Q: A phenylalanine on one of the target's strands lies among several binder side chains at this site. What are the two proteins, given these sequences?

Target: MRDGRNIYKAQKLIKVKVKYDDRIREIEINGDFFLHPEESIADLERMLVGVETNKEKIRQKVKEFLSSGVEAFGFDAETMSEAIIGAIKVD

Starting binder: QLQLVESGGGLVQAGGSLRLSCTASGSVESMGWFRQGPGKEREFVASINLYDGSTYYVDSVKGRFTISRDNAKNTLYLQMNSLKSEDTAVYYCAAVSELGGRYHSHWGKGTRVTVSS

Modelled complex:
Amino acid sequence: MRDGRNIYKAQKLIKVKVKYDDRIREIEINGDFFLHPEESIADLERMLVGVETNKEKIRQKVKEFLSSGVEAFGFDAETMSEAIIGAIKVD
Amino acid sequence: QLQLVESGGGLVQAGGSLRLSCTASGSVESMGWFRQGPGKEREFVASINLYDGSTYYVDSVKGRFTISRDNAKNTLYLQMNSLKSEDTAVYYCAAVSELGGRYHSHWGKGTRVTVSS
């Protein structure tokens, strides 16, 4: 089990803390992006647990989240997945 | 509790100007404007980064709208020039605060802008 962190500049800052092996085990996502409802970030965090540490798999999950009716500005599926994968090191 | 108080909405003829204001009651990390037109989803309009002053605009308002902030008054402005009928919407002030190491989003109640031909 490894720990990773990243700070990624999309339209807004995306800060990621992740615990992972071949899959995401825990993730915390913070940033000065706008999100409504505010608490829906916990839904994204929960949706990402168990997802493979693979850019495309992560991007698809973020896309699902953004299609759920949340209102967001400051990231999209591409930039959020880049922020997350940037916290993950491949040996 | 963070409060956002908006003002400056109203009725204006196409080609006219309005300035929206939004005052935050407490400390914020970022602020911006969103709008929701009739029968449409809420969309991003503009934001300003509190650290470096950089601004972002949706393409449809570039060159016409200017976002700015008076840090001393904790007040966000949106100067809207050359208004078009498609700018008709309820405009929402939004802010992001940080508490206990986590960011939180806040939204105002909105102010209506109507652009007539």

A: The target is a lipoate--protein ligase from unclassified Candidatus Micrarchaeota, and the binder is a nanobody. That residue is target Phe34, touched by the binder's Ala94, Val96 and its own Phe34. Numbering runs sequentially along each chain, with no antibody scheme. All the structures here are computed models, and the binding outcomes are predictions drawn from them, not measurements.

Q: What does threonine in place of binder Ser30 do?

A: It is predicted to destabilize the complex. Serine donates or accepts a hydrogen bond readily, and here it bonds to target Lys12. Threonine keeps the hydroxyl, but the variant has no reliable modelled placement, so crowding by its extra methyl is only a guess.

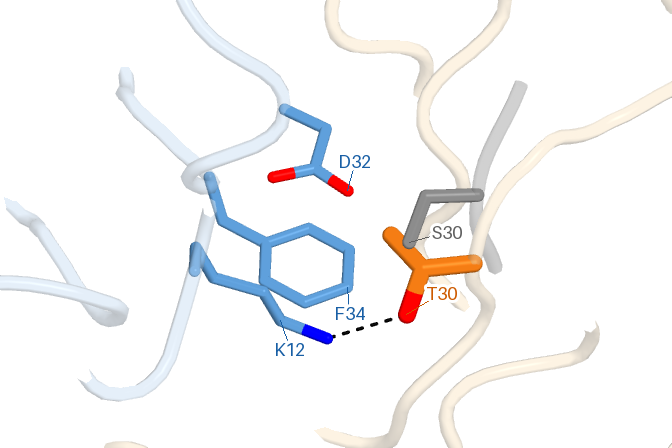
Threonine in place of binder Ser30, with the old side chain gray, the new one orange, and target Lys12, Asp32 and Phe34 blue. Here and below, any dashes link polar atoms that lie close in one sampled model; the text goes by what most predictions agree on, which may be fewer bonds.

Q: And methionine in place of binder Ala94?

A: This variant is expected to be a weaker binder than the start. Alanine's methyl rests against target Phe34, whereas with methionine the binding arrangement becomes uncertain. The longer chain may not fit beside the ring.

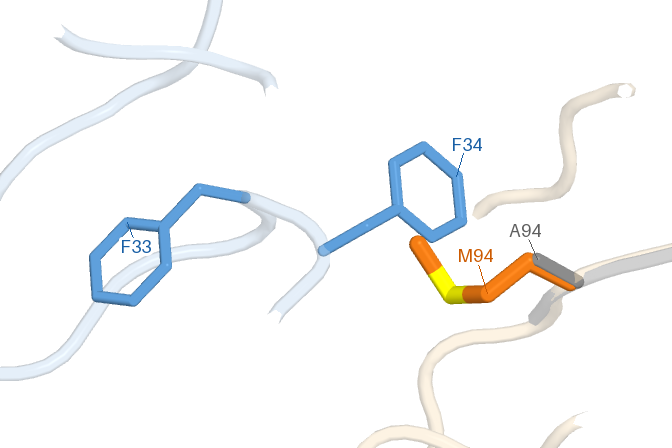
Methionine in place of binder Ala94, overlaid on the earlier design's pose, with target Phe33 and Phe34.

Q: How about aspartate in place of binder Ser105?

A: The prediction is a less stable complex. Serine hydrogen-bonds to the backbone of target Leu35 and touches both Leu35 and Glu38. Aspartate's contacts cannot be trusted, though a negative charge beside that glutamate would plausibly be repelled.

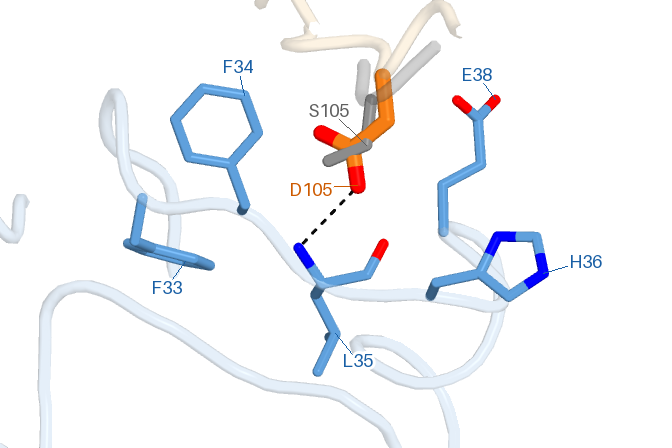
Aspartate in place of binder Ser105, near target Leu35, His36 and Glu38.

Q: What comes of tyrosine in place of binder Ala94?

A: A weaker binder is expected, so the start remains the running best. Alanine's contact with target Phe34 gives way to an unresolved interface. Aromatic rings can pair well, but this position probably lacks the room.

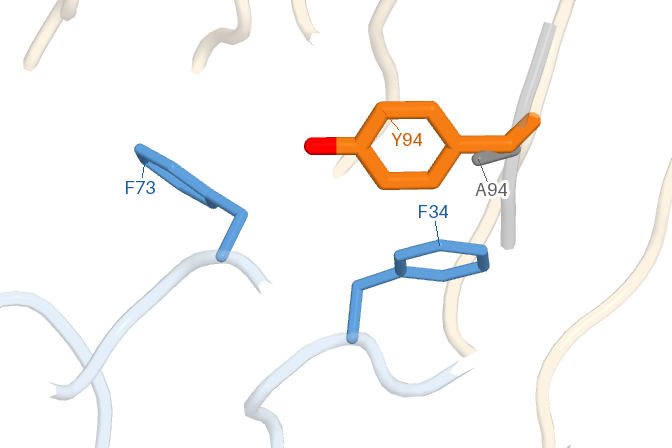
Tyrosine in place of binder Ala94, with target Phe34 and Phe73.

Q: What about asparagine in place of binder Ser105?

A: That edit is predicted to stabilize the complex and is carried forward. Asparagine keeps the hydrogen bond to target Leu35's backbone and adds one to Phe33's. It also lies against target Phe34 and Glu38, and its own backbone bonds to Glu38. An amide, both donor and acceptor, seems suited to this exposed main chain. Elsewhere, binder Phe34 shifts from target Phe73 to Glu71, and binder Arg42 loses its salt bridge to Glu71.

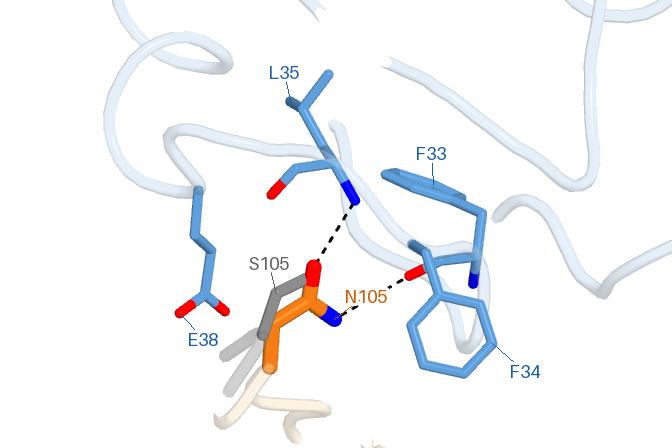
Asparagine in place of binder Ser105, beside target Phe33, Phe34, Leu35 and Glu38.

Q: On that background, how does threonine in place of binder Ser30 fare?

A: It is expected to be a much weaker binder than the running best. Serine again has its hydrogen bond to target Lys12, and threonine again leaves the placement in doubt. The contacts do not explain why so small an edit costs so much.

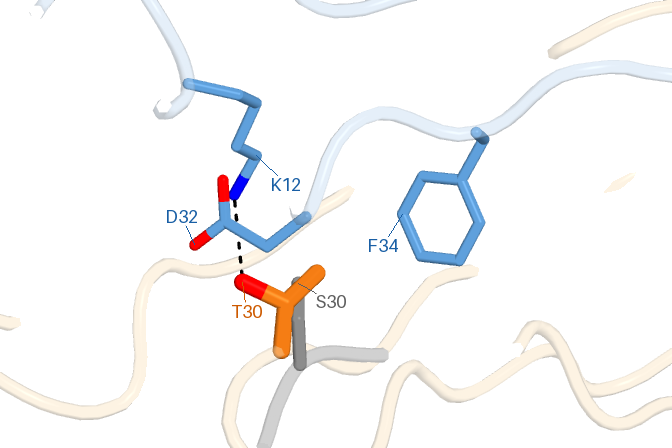
Threonine in place of binder Ser30, near target Lys12, Asp32 and Phe34.

Q: The next step puts leucine in place of binder Val96. What happens?

A: Leucine is predicted to destabilize the complex greatly. Valine sits against target Asp32 and Phe34, and no dependable arrangement emerges with leucine. Both are hydrophobic, so length or branching is the likely problem.

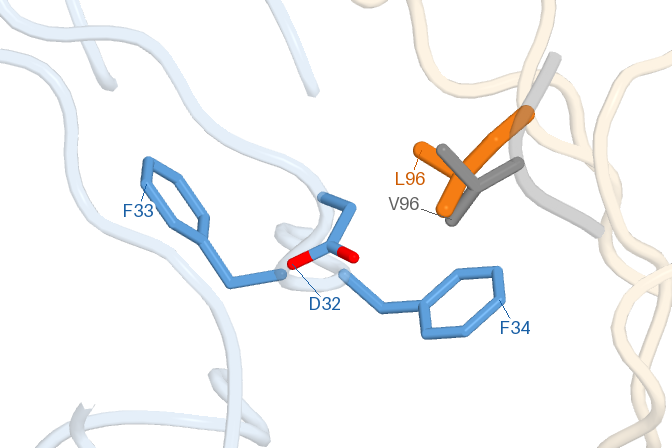
Leucine in place of binder Val96, with target Asp32, Phe33 and Phe34.

Q: And lysine in place of binder Ala95?

A: A weaker binder is the expectation. Either residue only grazes target Phe34, so direct contacts offer no explanation. Elsewhere, binder Arg102 gains a salt bridge to target Glu45, while binder Tyr56 leaves target Gln11 and binder Gly101 loses a backbone hydrogen bond to target Lys15. The effect may be indirect.

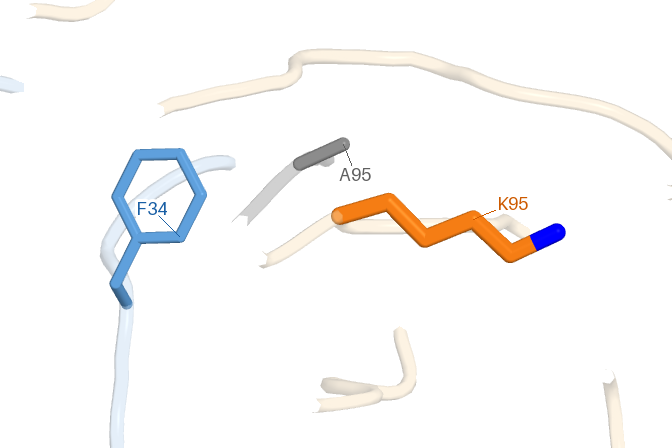
Lysine in place of binder Ala95, with target Phe34.

Q: What follows from glycine in place of binder Ser47?

A: The edit is predicted to destabilize the complex. Serine touches target Phe73, while glycine makes no lasting contact with the target. Removing the side chain probably gives up useful surface and may loosen the binder's backbone.

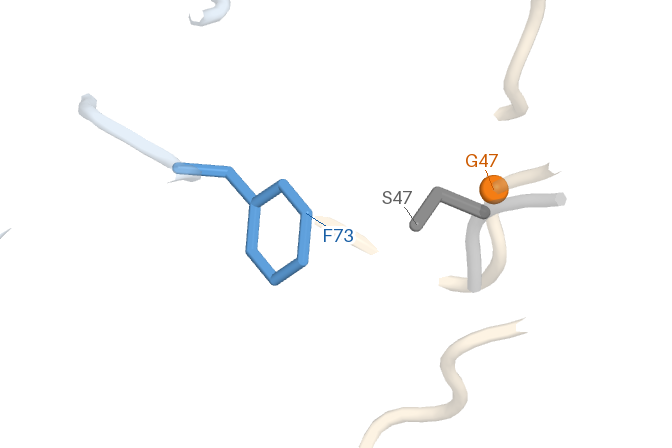
Glycine in place of binder Ser47, with target Phe73.

Q: How does glutamine in place of binder Asn49 compare?

A: This design is expected to be a stronger binder and becomes the running best. Asparagine just brushes target Lys9, whereas glutamine hydrogen-bonds to target Lys12. The extra methylene apparently brings the same amide group within reach of a partner.

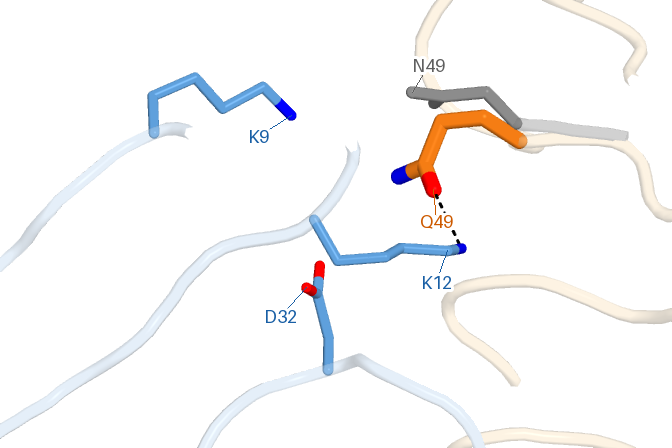
Glutamine in place of binder Asn49, near target Lys9, Lys12 and Asp32.

Q: What about methionine in place of binder Asn105?

A: A large destabilization is predicted. Methionine touches target Phe34, Leu35 and Glu38, but asparagine's hydrogen bonds to Glu38 and to the backbone of Phe33 and Leu35 are gone. Binder Phe44 also loses a backbone bond to target Glu71, although binder Gln49 gains a bond to target Asp32. Nonpolar contact alone seems a poor substitute along this polar main chain.

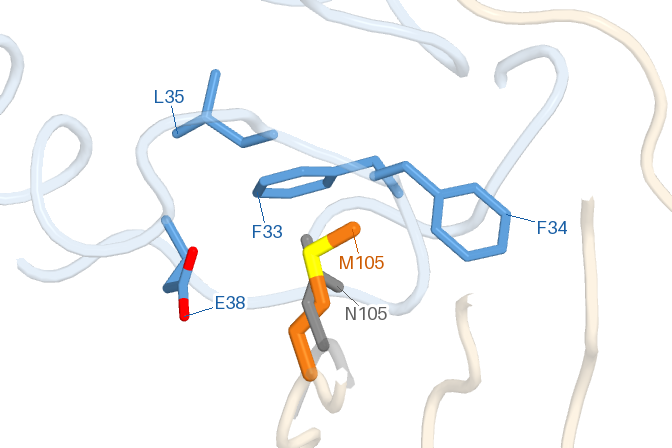
Methionine in place of binder Asn105, beside target Phe33, Phe34, Leu35 and Glu38.

Q: And serine in place of binder Asn105?

A: Serine is expected to give a weaker binder, so asparagine stays. It retains the bonds to the backbone of target Phe33 and Leu35, but lacks the contact with target Phe34 and the backbone bond to Glu38. Binder Phe44's bond to target Glu71 goes too. New contacts from binder Ser47 and Trp107 apparently do not make up the difference.

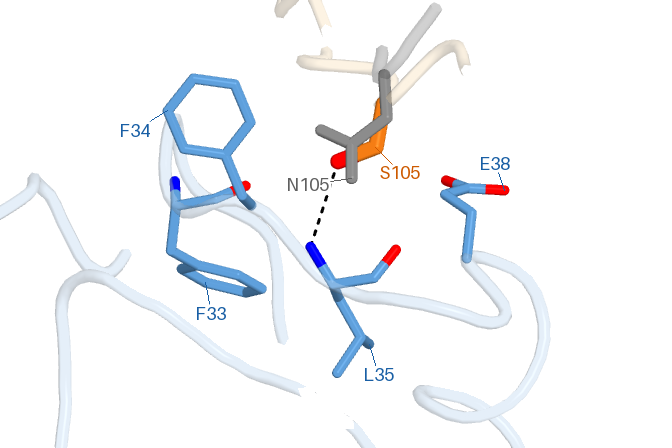
Serine in place of binder Asn105, beside target Phe33, Phe34, Leu35 and Glu38.

Q: What does phenylalanine in place of binder Val96 do?

A: It is predicted to destabilize the complex severely. Valine's fit against target Asp32 and Phe34 is replaced by a model too uncertain to read. Together with leucine, this suggests a space sized for a compact residue.

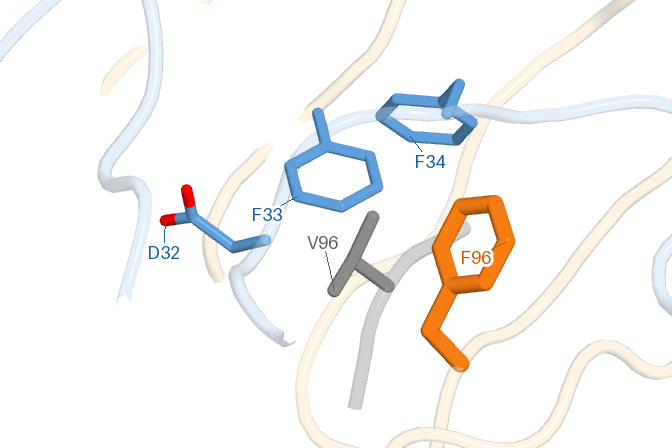
Phenylalanine in place of binder Val96, with target Asp32, Phe33 and Phe34.

Q: How about leucine in place of binder Ala94?

A: A far weaker binder is expected. Alanine meets target Phe34, while the leucine variant finds no convincing position on the target. Methionine, tyrosine and leucine differ in shape but all exceed alanine in size, which points to crowding.

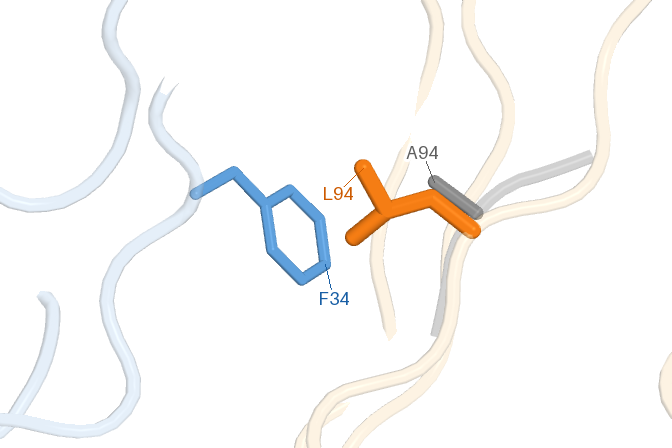
Leucine in place of binder Ala94, with target Phe34.

Q: What comes of tyrosine in place of binder Asn105?

A: Tyrosine is predicted to stabilize the complex, and it joins Gln49 in the running best. It trades asparagine's hydrogen bonds for one to the backbone of target Gly31, and lies against target Phe33, Leu35 and Ile41. Pairing hydrophobic contact with a backbone bond may be what sets it apart from methionine. Binder Arg42 regains its salt bridge to target Glu71 and binder Phe34 returns to target Phe73, while binder Ser30 and Phe44 lose their hydrogen bonds to the target.

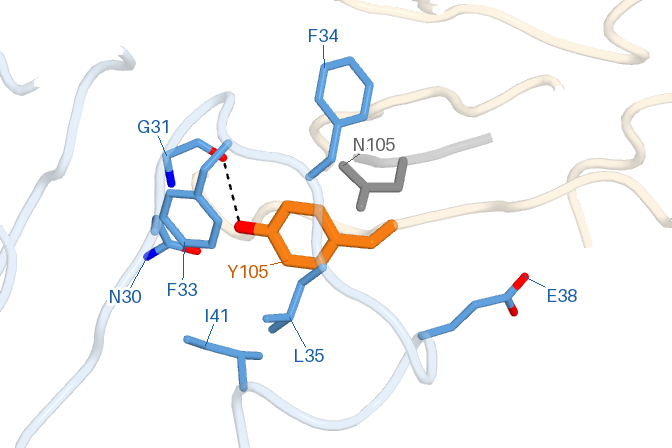
Tyrosine in place of binder Asn105, among target Gly31, Phe33, Leu35, Glu38 and Ile41.

Q: And glutamate in place of binder Tyr56?

A: The result is expected to be a stronger binder, and the edit is kept. Tyr56 has no consistent target partner by this step, whereas glutamate forms a salt bridge with target Lys12. Binder Arg102 also gains one with target Glu28. The benefit probably comes from matching opposite charges.

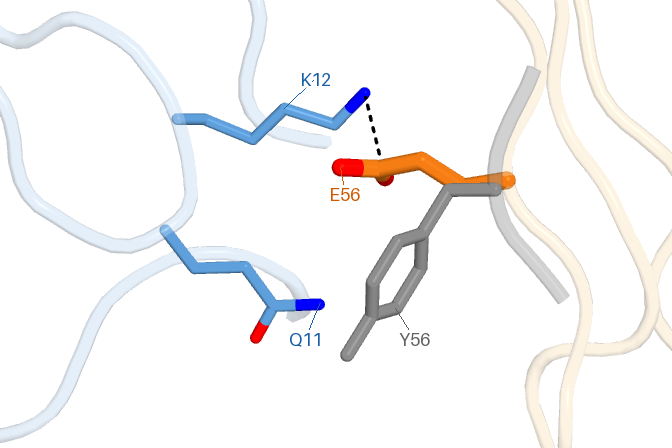
Glutamate in place of binder Tyr56, near target Gln11 and Lys12.

Q: What happens with leucine in place of binder Tyr103?

A: The complex is predicted to be much less stable. Tyrosine lies along target Asn30, Gly31 and Asp32, hydrogen-bonds to Lys15, and bonds through its backbone to Asn30. The leucine variant cannot be placed reliably. Losing the flat ring, the hydroxyl or both could be responsible.

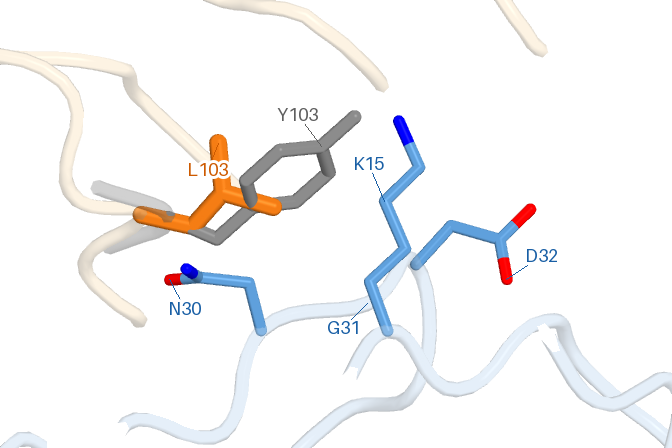
Leucine in place of binder Tyr103, with target Lys15, Asn30, Gly31 and Asp32.

Q: What about isoleucine in place of binder Gly32?

A: That variant is expected to be a much weaker binder. Glycine makes only glancing contact with target Phe34, and isoleucine leaves the interface ill-defined. A branched side chain might take space that the ring needs, or disturb the nanobody's own fold.

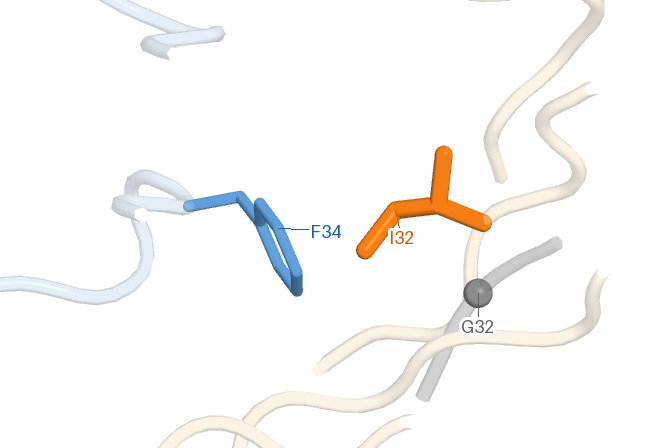
Isoleucine in place of binder Gly32, with target Phe34.

Q: Which design comes out best overall?

A: The one with glutamine in place of Asn49, glutamate in place of Tyr56 and tyrosine in place of Ser105. It is expected to be a far stronger binder than the start, and its interface is modelled with confidence.

Its sequence: QLQLVESGGGLVQAGGSLRLSCTASGSVESMGWFRQGPGKEREFVASIQLYDGSTEYVDSVKGRFTISRDNAKNTLYLQMNSLKSEDTAVYYCAAVSELGGRYHYHWGKGTRVTVSS

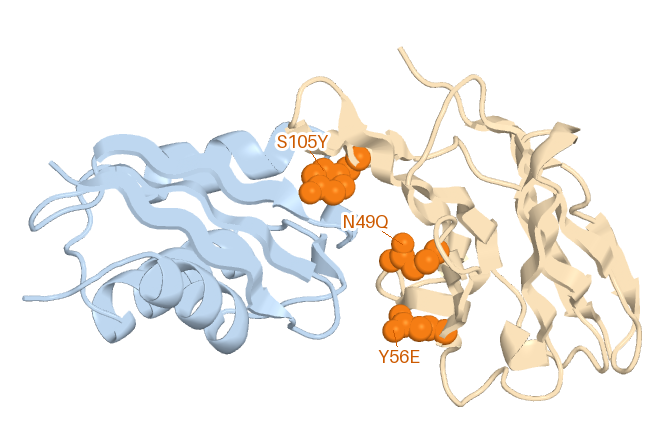
The whole final complex, with the target pale blue, the binder pale orange and the side chains that differ from the start as orange spheres.

Q: So what does this target want from a binder?

A: The predictions favor a close fit around target Phe34, with binder Gly32 and Ala94 kept small and Val96 compact, alongside binder Phe34 and Ser47. They favor tyrosines at binder positions 103 and 105, each offering a ring and hydrogen bonding, the first along target Asn30 to Asp32 and the second against target Phe33, Leu35 and Ile41.

Polar partners complete the site. Binder Glu56 and Ser47 engage target Lys12, and binder Gln49 bonds to target Asp32 in the final model. Binder Arg42 pairs with target Glu71, binder Arg102 with target Glu28 and Glu45, and binder Trp107 covers target Leu35, His36, Glu38 and Phe73, though no edit tests these residues.

On the binder, the predictions disfavor added bulk at 32, 94 and 96, threonine at 30, glycine at 47, lysine at 95, leucine at 103, and aspartate or methionine at 105.